MARCREIVLDSSVVVKWFSAEIKSDEALKLLDSYTEGSNALTVSEILFCEVGNALRYKPDYDAQKWKTALAQLYNLHMNVTHLNQDIILRAGEIAYDGKITFYDALPVAIAEHKKTVCITADEETQYKKLQPKGYPIELL and QVQLQESGGGLVQAGGSLRLSCAASGNTDSIGTMGWYRQAPGKEREFVAGILGDSTSYADSVKGRFTISRDNAKNTVYLQMNSLKPEDTAVYYCAAEVFIANRIYWGQGTQVTVSS go here on their own lines: the first sequence is the target, a type II toxin-antitoxin system VapC family toxin from the TACK group (possibly one domain of it), and the second is the starting binder, a nanobody of 116 residues.

Structure prediction before any mutation:
Amino acid sequence: MARCREIVLDSSVVVKWFSAEIKSDEALKLLDSYTEGSNALTVSEILFCEVGNALRYKPDYDAQKWKTALAQLYNLHMNVTHLNQDIILRAGEIAYDGKITFYDALPVAIAEHKKTVCITADEETQYKKLQPKGYPIELL
Amino acid sequence: QVQLQESGGGLVQAGGSLRLSCAASGNTDSIGTMGWYRQAPGKEREFVAGILGDSTSYADSVKGRFTISRDNAKNTVYLQMNSLKPEDTAVYYCAAEVFIANRIYWGQGTQVTVSS
């Protein structure tokens, strides 16, 4: 039985699946490993809103492409973490401690809760603010 | 990974009809837009027709003569080609765009030859 390593993804990684940008190849390797059964991927409930907003502003997308792409993201059936009070309040503490946005703290709070790591592509606004403080965050 | 298998090509007289089929296999849940392109000898591959949900699009040169359709249950796209002309002679390629991986997958192509 191939039991895979659980990894929490920040939206900055997931949005790279939909574009050809810096580190998109690295992000796609995580998707490929997931579809092959080598990794378990976990995301916040908020991820779908974050990706939905990012895709809304892609120049080559219209409403039909947006709907199809977002439905396919749901159809990956990644582990979606419910944002209960404990996770929400902990994300707030992390946001204040790291001087980052509440939304950027959410996947890190989830990674703490699940005793695993959050992978992010946001070096300056997330990784560098949190990694030196010992939070479970890795750069893509 | 998505694999595409075209069929239905062949030789036909001008004014005739052909129907191309393209069956998708593999990770078909990830497919968004499907479509047809064609490449005549010495020319670049050009768009022919595409379909996403209920939306269809066609190159100007084939409008009114070609119809694209899709059977999602069979993961198959069809190109009905009517009123064929010698300039429609080309290798026709099926394409599947996967938005979530920002990739386009191609079939092997099927030859369509329209004789005068």

Numbering runs sequentially along each chain. Everything below, poses and outcomes alike, is computed: a model's estimate of how well the two chains fit together, not a laboratory measurement.

The site on the target is mostly helical. One part is a greasy pocket formed by W17, F18, L73 and L76. Beside it runs a more polar stretch with Q64, K65, T68, A69 and Q72. L28, L31, D32 and T35 offer a further helical surface with one acidic residue, and the loop residues S19, A20, Y61 and D62 lie at the margins.

The starting nanobody meets this site mainly through CDR3. Its I100 fills the greasy pocket, F99 lies against K65, T68 and A69, and N102 touches F18 and S19. Two salt bridges are modelled, from E97 to the target's K65 and from R103 to its D32. In CDR2, L52 covers Q64, K65 and T68. In CDR1, the backbones of S30 and I31 each hydrogen-bond to Q72. This design is the first incumbent.

### Variant 1: position 99

The swap is F to M at position 99, in CDR3. It is predicted to weaken binding, and the incumbent stays. In the incumbent, F99 rests on the target's K65, T68 and A69. With M99 the model settles on no pose it trusts, so the replacement contacts are unknown. M is greasy too but has no aromatic ring, and losing that flat surface may be part of the cost.

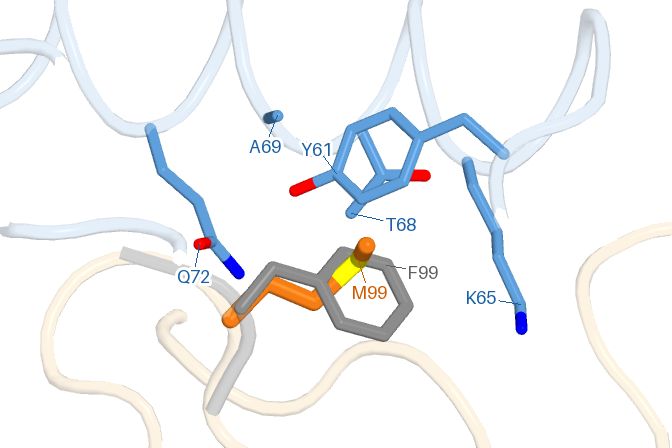
F to M at position 99, with the old side chain in gray, the new one in orange, and the target's Y61, K65, T68, A69 and Q72 in blue. Here and below, any dashes link polar atoms that lie close in one sampled model; the text follows the consensus of the predictions, so the two can differ.

### Variant 2: positions 52 and 97

This variant pairs L to D at position 52, in CDR2, with E to D at position 97, in CDR3. The pair is computed to be strongly unfavorable, so the incumbent is kept. L52 had covered the target's Q64, K65 and T68, while E97 had formed a salt bridge with K65. Neither new side chain is placed with confidence. D52 exchanges a greasy side chain for a small charged one, which probably gives up contact area. D97 keeps the charge on a shorter side chain, and its share of the loss cannot be separated out.

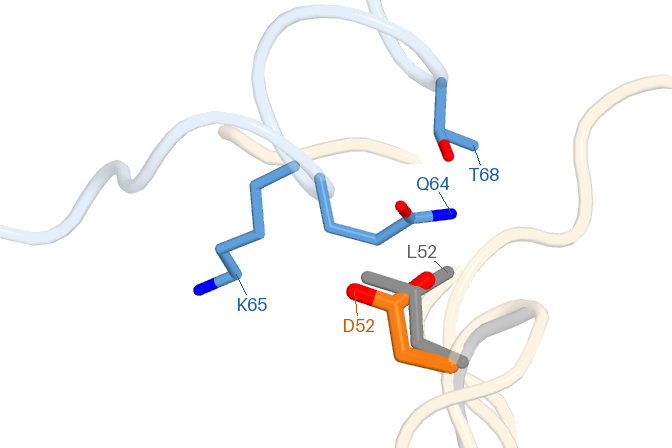
L to D at position 52, laid onto the earlier design's pose, with the target's Q64, K65 and T68.

### Variant 3: positions 100 and 102

Two CDR3 swaps are made together: I to S at position 100 and N to G at position 102. Predicted affinity is far lower, and the incumbent is unchanged. I100 had sat among the target's W17, F18, L73 and L76, and N102 against F18 and S19. The model offers no reliable arrangement for the replacements. S is small and polar, so it likely fills a greasy pocket poorly, and G has no side chain to offer F18 or S19. Which swap costs more is not shown.

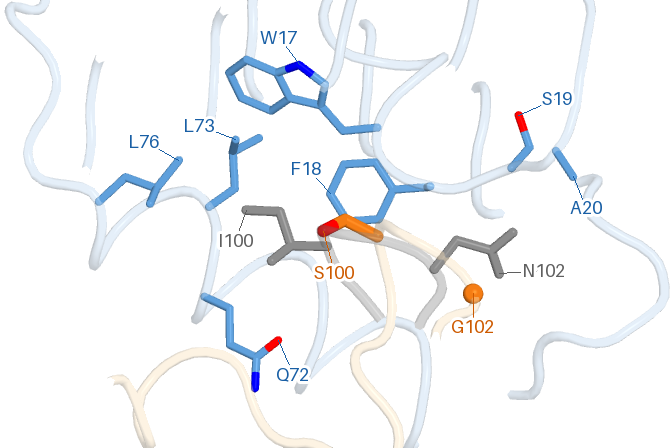
I to S at position 100 and N to G at position 102, laid onto the earlier design's pose, with the target's W17, F18, S19, A20, Q72, L73 and L76.

### Variant 4: positions 52, 99 and 101

Here L to T at position 52 joins F to H at position 99 and A to T at position 101. Together they are predicted to impair binding severely, and the incumbent holds its place. Two established contacts are at stake: L52 on the target's Q64, K65 and T68, and F99 on K65, T68 and A69. A101 makes only slight contact with W17 and L28. None of the three new residues gets a dependable pose. T and H are more polar than the residues they replace at 52 and 99, a plausible handicap, but the blame cannot be divided.

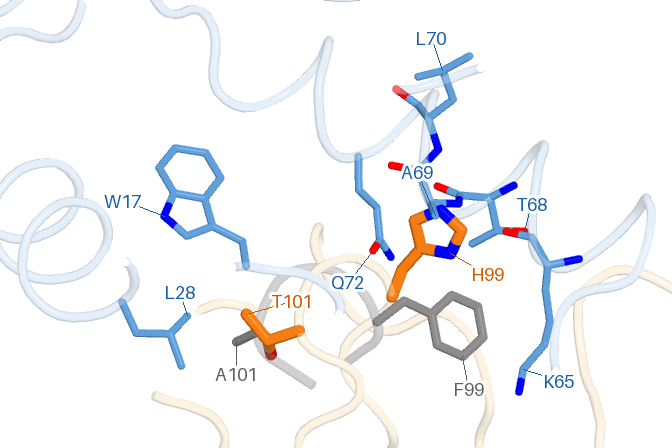
F to H at position 99 and A to T at position 101, laid onto the earlier design's pose, with the target's W17, L28, K65, T68, A69, L70 and Q72.

### Variant 5: position 99

A single swap, F to R at position 99, is tested. It is computed to be strongly unfavorable, and the incumbent remains. F99 had lain against the target's K65, T68 and A69; R99 has no trustworthy placement. Since R and K65 are both positively charged, repulsion between them is a likely contributor.

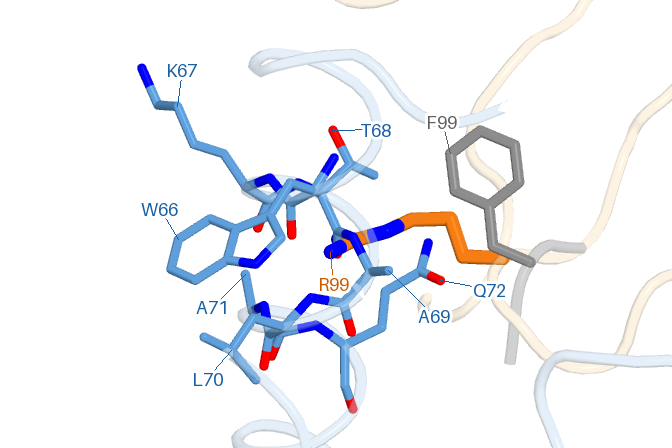
F to R at position 99, laid onto the earlier design's pose, with the target's W66, K67, T68, A69, L70, A71 and Q72.

### Variant 6: position 101

The swap is A to R at position 101, in CDR3. It is predicted to strengthen binding, and this variant becomes the incumbent. A101 had only grazed the target's W17 and L28. R101 reaches L28 and L31 and forms a salt bridge with D32. A long, positively charged side chain suits an acidic residue flanked by leucines, which probably explains the gain.

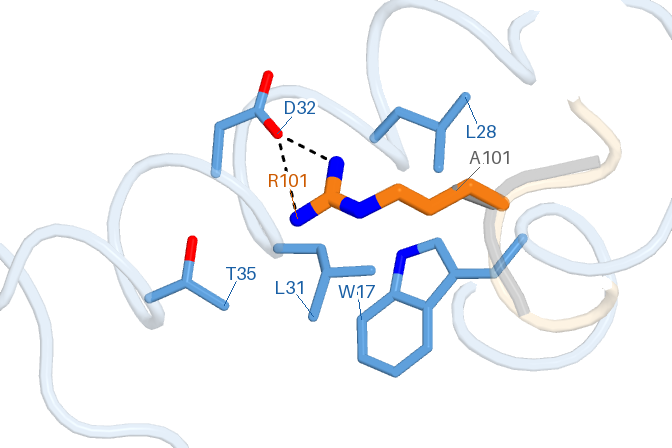
A to R at position 101, with the target's W17, L28, L31, D32 and T35.

### Variant 7: position 99

With R101 in place, position 99 is changed from F to E. Predicted affinity is much lower, so the incumbent stays. F99 still touches the target's K65, T68 and A69 before the swap, and E99 is given no confident position. A negative charge near K65 might look attractive, so charge alone does not account for this result, and the contacts offer no further explanation.

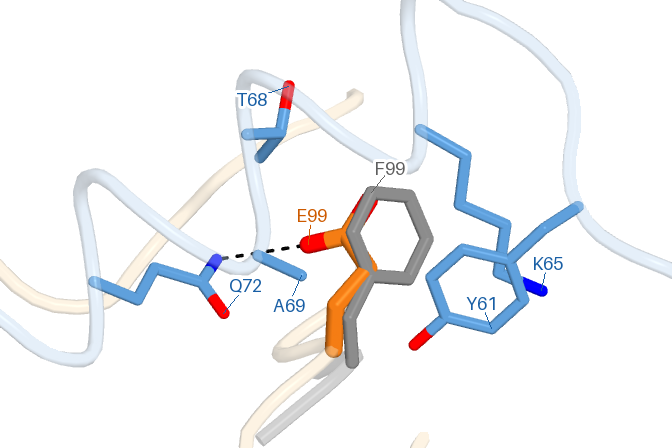
F to E at position 99, with the target's Y61, K65, T68, A69 and Q72.

### Variant 8: positions 52, 100 and 103

Three swaps arrive together: L to I at position 52, I to L at position 100, and R to P at position 103. The combination is predicted to weaken binding greatly, and the incumbent is retained. L52 covers the target's Q64, K65 and T68. I100 occupies the pocket of W17, F18, L73 and L76, also touches Q72, and hydrogen-bonds to Q72 through its backbone. R103, which bridged D32 in the starting design, now makes only marginal contact with L28. No reliable pose emerges for the new residues. The swaps at 52 and 100 keep greasy side chains of equal size, while P103 removes a charge and stiffens the chain, but no single culprit can be named.

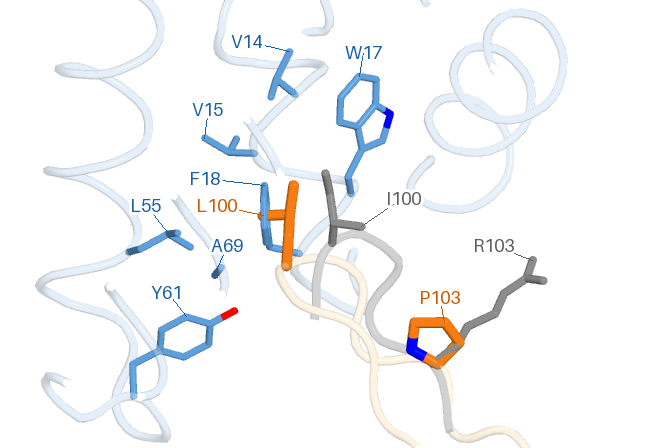
I to L at position 100 and R to P at position 103, laid onto the earlier design's pose, with the target's V14, V15, W17, F18, L55, Y61 and A69.

### Variant 9: position 55

The swap is S to R at position 55, in CDR2. Predicted affinity is essentially unchanged, and the incumbent is kept. S55 has no steady contact with the target, whereas R55 forms a salt bridge with D62. The charges match, yet the added bridge brings no clear predicted benefit by itself; perhaps it is offset by the cost of taking both charges out of water.

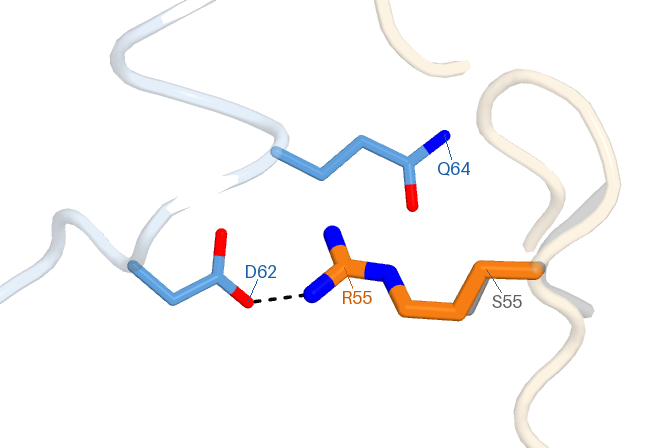
S to R at position 55, with the target's D62 and Q64.

### Variant 10: position 100

I to H at position 100 is the only swap. It is computed to be strongly unfavorable, and the incumbent stands. I100 lies among the target's W17, F18, Q72, L73 and L76, with a backbone hydrogen bond to Q72. H100 is not placed with confidence. Its ring is more polar than the side chain of I, which is probably a poor match for such a greasy pocket.

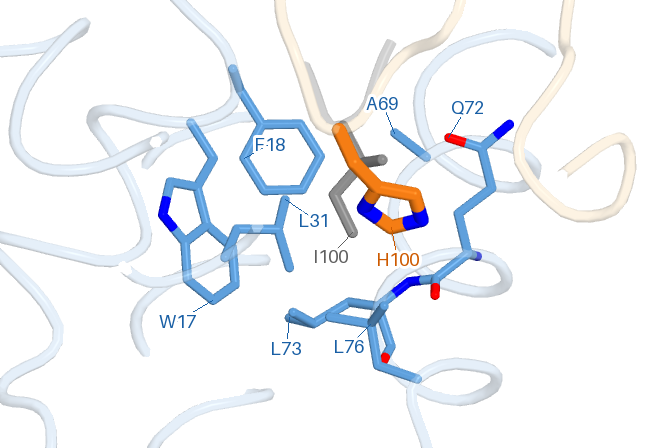
I to H at position 100, laid onto the earlier design's pose, with the target's W17, F18, L31, A69, Q72, L73 and L76.

### Variant 11: positions 52 and 99

L to I at position 52 is combined with F to E at position 99. The pair is predicted to impair binding severely, leaving the incumbent in place. This time contacts are modelled. I52 keeps Q64 and T68 but loses the target's K65. E99 keeps K65 and A69, loses T68, and gains hydrogen bonds to Q72 from both its backbone and its side chain. Those new bonds sit oddly with so large a loss, and the contacts do not explain it.

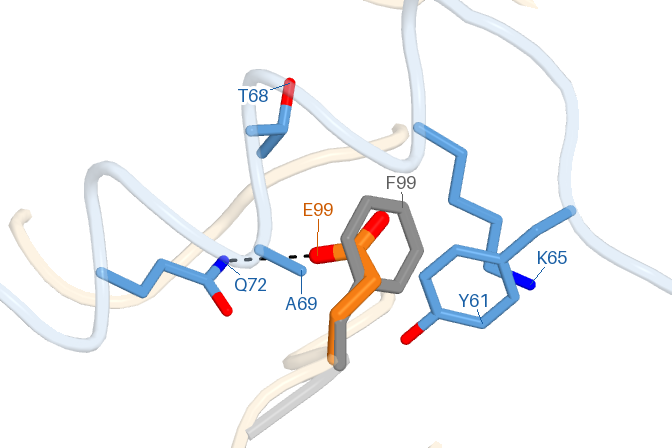
F to E at position 99, with the target's Y61, K65, T68, A69 and Q72.

### Variant 12: position 28

The swap is T to I at position 28, in CDR1. It is predicted to leave binding about where it was, and the incumbent does not change. Neither T28 nor I28 has a steady contact with the target. Elsewhere, the salt bridge from E97 to the target's K65 disappears from the model, with little effect on the outcome. The absence of direct contact at 28 fits a near-neutral result.

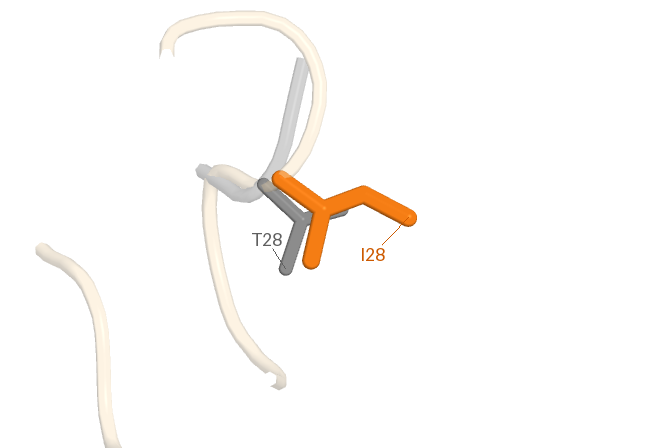
T to I at position 28, where no target residue is close enough to be drawn.

### Variant 13: positions 30 and 55

S to F at position 30, in CDR1, is joined by S to R at position 55. Together they are computed to be favorable, and this variant becomes the incumbent. The backbone of residue 30 keeps its hydrogen bond to the target's Q72, while the F30 side chain adds contact with Q72, N75 and L76. R55 again bridges D62. Because R55 alone changed little, the gain probably depends on F30, whose large aromatic side chain covers surface that S could not, or on the two acting together.

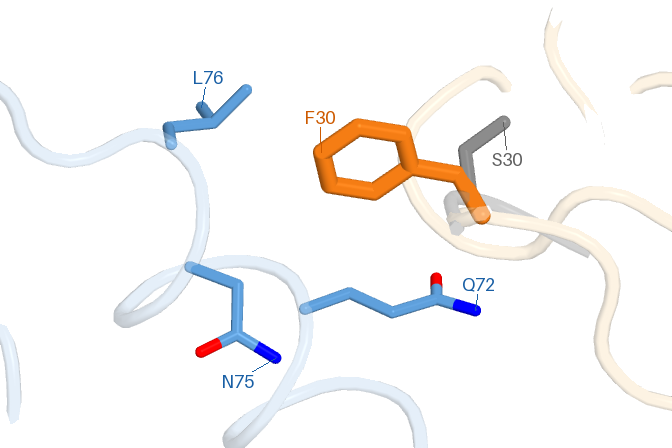
S to F at position 30, with the target's Q72, N75 and L76.

### Variant 14: positions 28, 52 and 99

Three swaps are combined: T to I at position 28, L to I at position 52, and F to E at position 99. The set is predicted to improve binding, and it becomes the incumbent. I28 still has no steady target contact. I52 retains Q64, K65 and T68. E99 gives up T68 but keeps K65 and A69, and it hydrogen-bonds to the target's Q72 through both backbone and side chain. I100 also gains contact with W17. The swaps at 52 and 99 fared badly on an earlier incumbent that lacked F30, R55 and I28, so context seems to matter. Which of those differences makes E99 acceptable is not resolved.

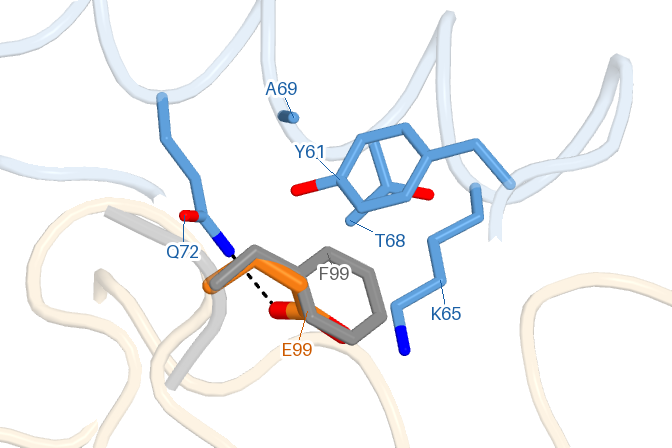
F to E at position 99, with the target's Y61, K65, T68, A69 and Q72.

### Variant 15: position 102

The swap is N to S at position 102, in CDR3. Predicted affinity is about the same, and the incumbent stays. N102 touches the target's F18 and S19 and shares a backbone-to-backbone hydrogen bond with W17. S102 keeps that bond and the contact with S19, loses F18, and adds side-chain hydrogen bonds to the backbones of W17, F18 and S19. The lost contact and the new polar ones may roughly cancel.

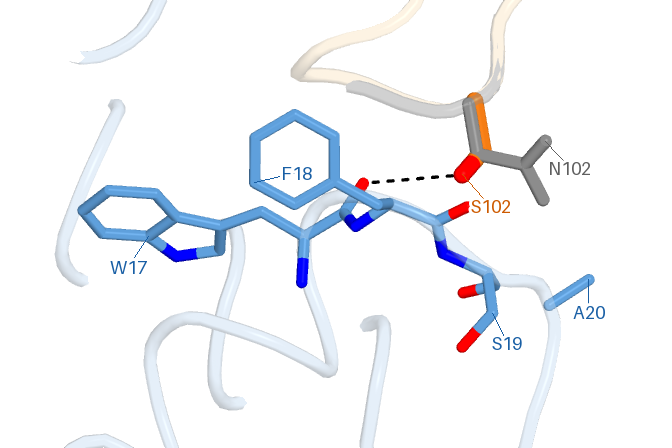
N to S at position 102, with the target's W17, F18, S19 and A20.

### The design that stands

The best design overall is the incumbent from variant 14, carrying I28, F30, I52, R55, E99 and R101. Its predicted affinity is far higher than that of the starting nanobody, and its modelled interface is a confident one. Its sequence is: QVQLQESGGGLVQAGGSLRLSCAASGNIDFIGTMGWYRQAPGKEREFVAGIIGDRTSYADSVKGRFTISRDNAKNTVYLQMNSLKPEDTAVYYCAAEVEIRNRIYWGQGTQVTVSS

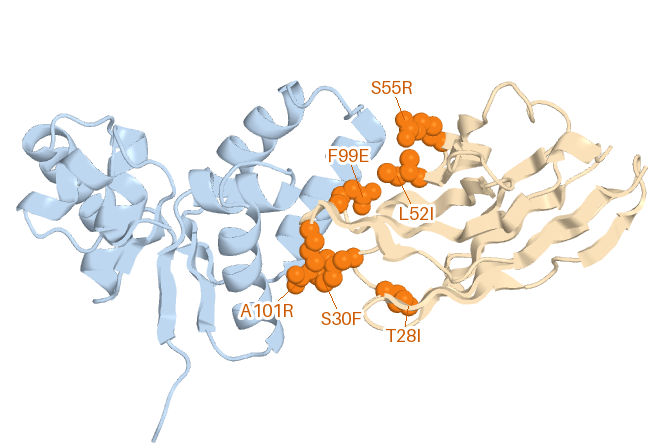
The whole final complex, with the target in pale blue, the binder in pale orange, and the side chains that differ from the start as orange spheres.

### What this target wants from a binder

The predictions favor a greasy side chain at position 100, set among the target's W17, F18, L73 and L76. I is the safest choice: H fails alone, and S and L appear only in combinations that fail. At 101 they favor R, which pairs with D32 and lies along L28 and L31; this is the clearest single gain.

At position 30, a large aromatic such as F is favored over Q72, N75 and L76, though it was tested only alongside R55. R55 offers a bridge to D62 but is roughly neutral alone. Position 52 favors a greasy residue over Q64, K65 and T68. I serves in the final design, while D and T appear only in failing combinations.

Position 99 needs the most care. M and R are unfavorable alone, and H belongs to a failing set. E is unfavorable alone and with I52, yet is accepted in the final design, where it hydrogen-bonds to Q72. It is best treated as part of that whole set of swaps, not as a change to transplant.

E97 is worth keeping for its bridge to K65, although the model once loses that bridge at little cost. Position 102 tolerates N or S, while G is untested alone. Above all, the predictions advise against polar side chains in the greasy pocket and a positive charge beside K65.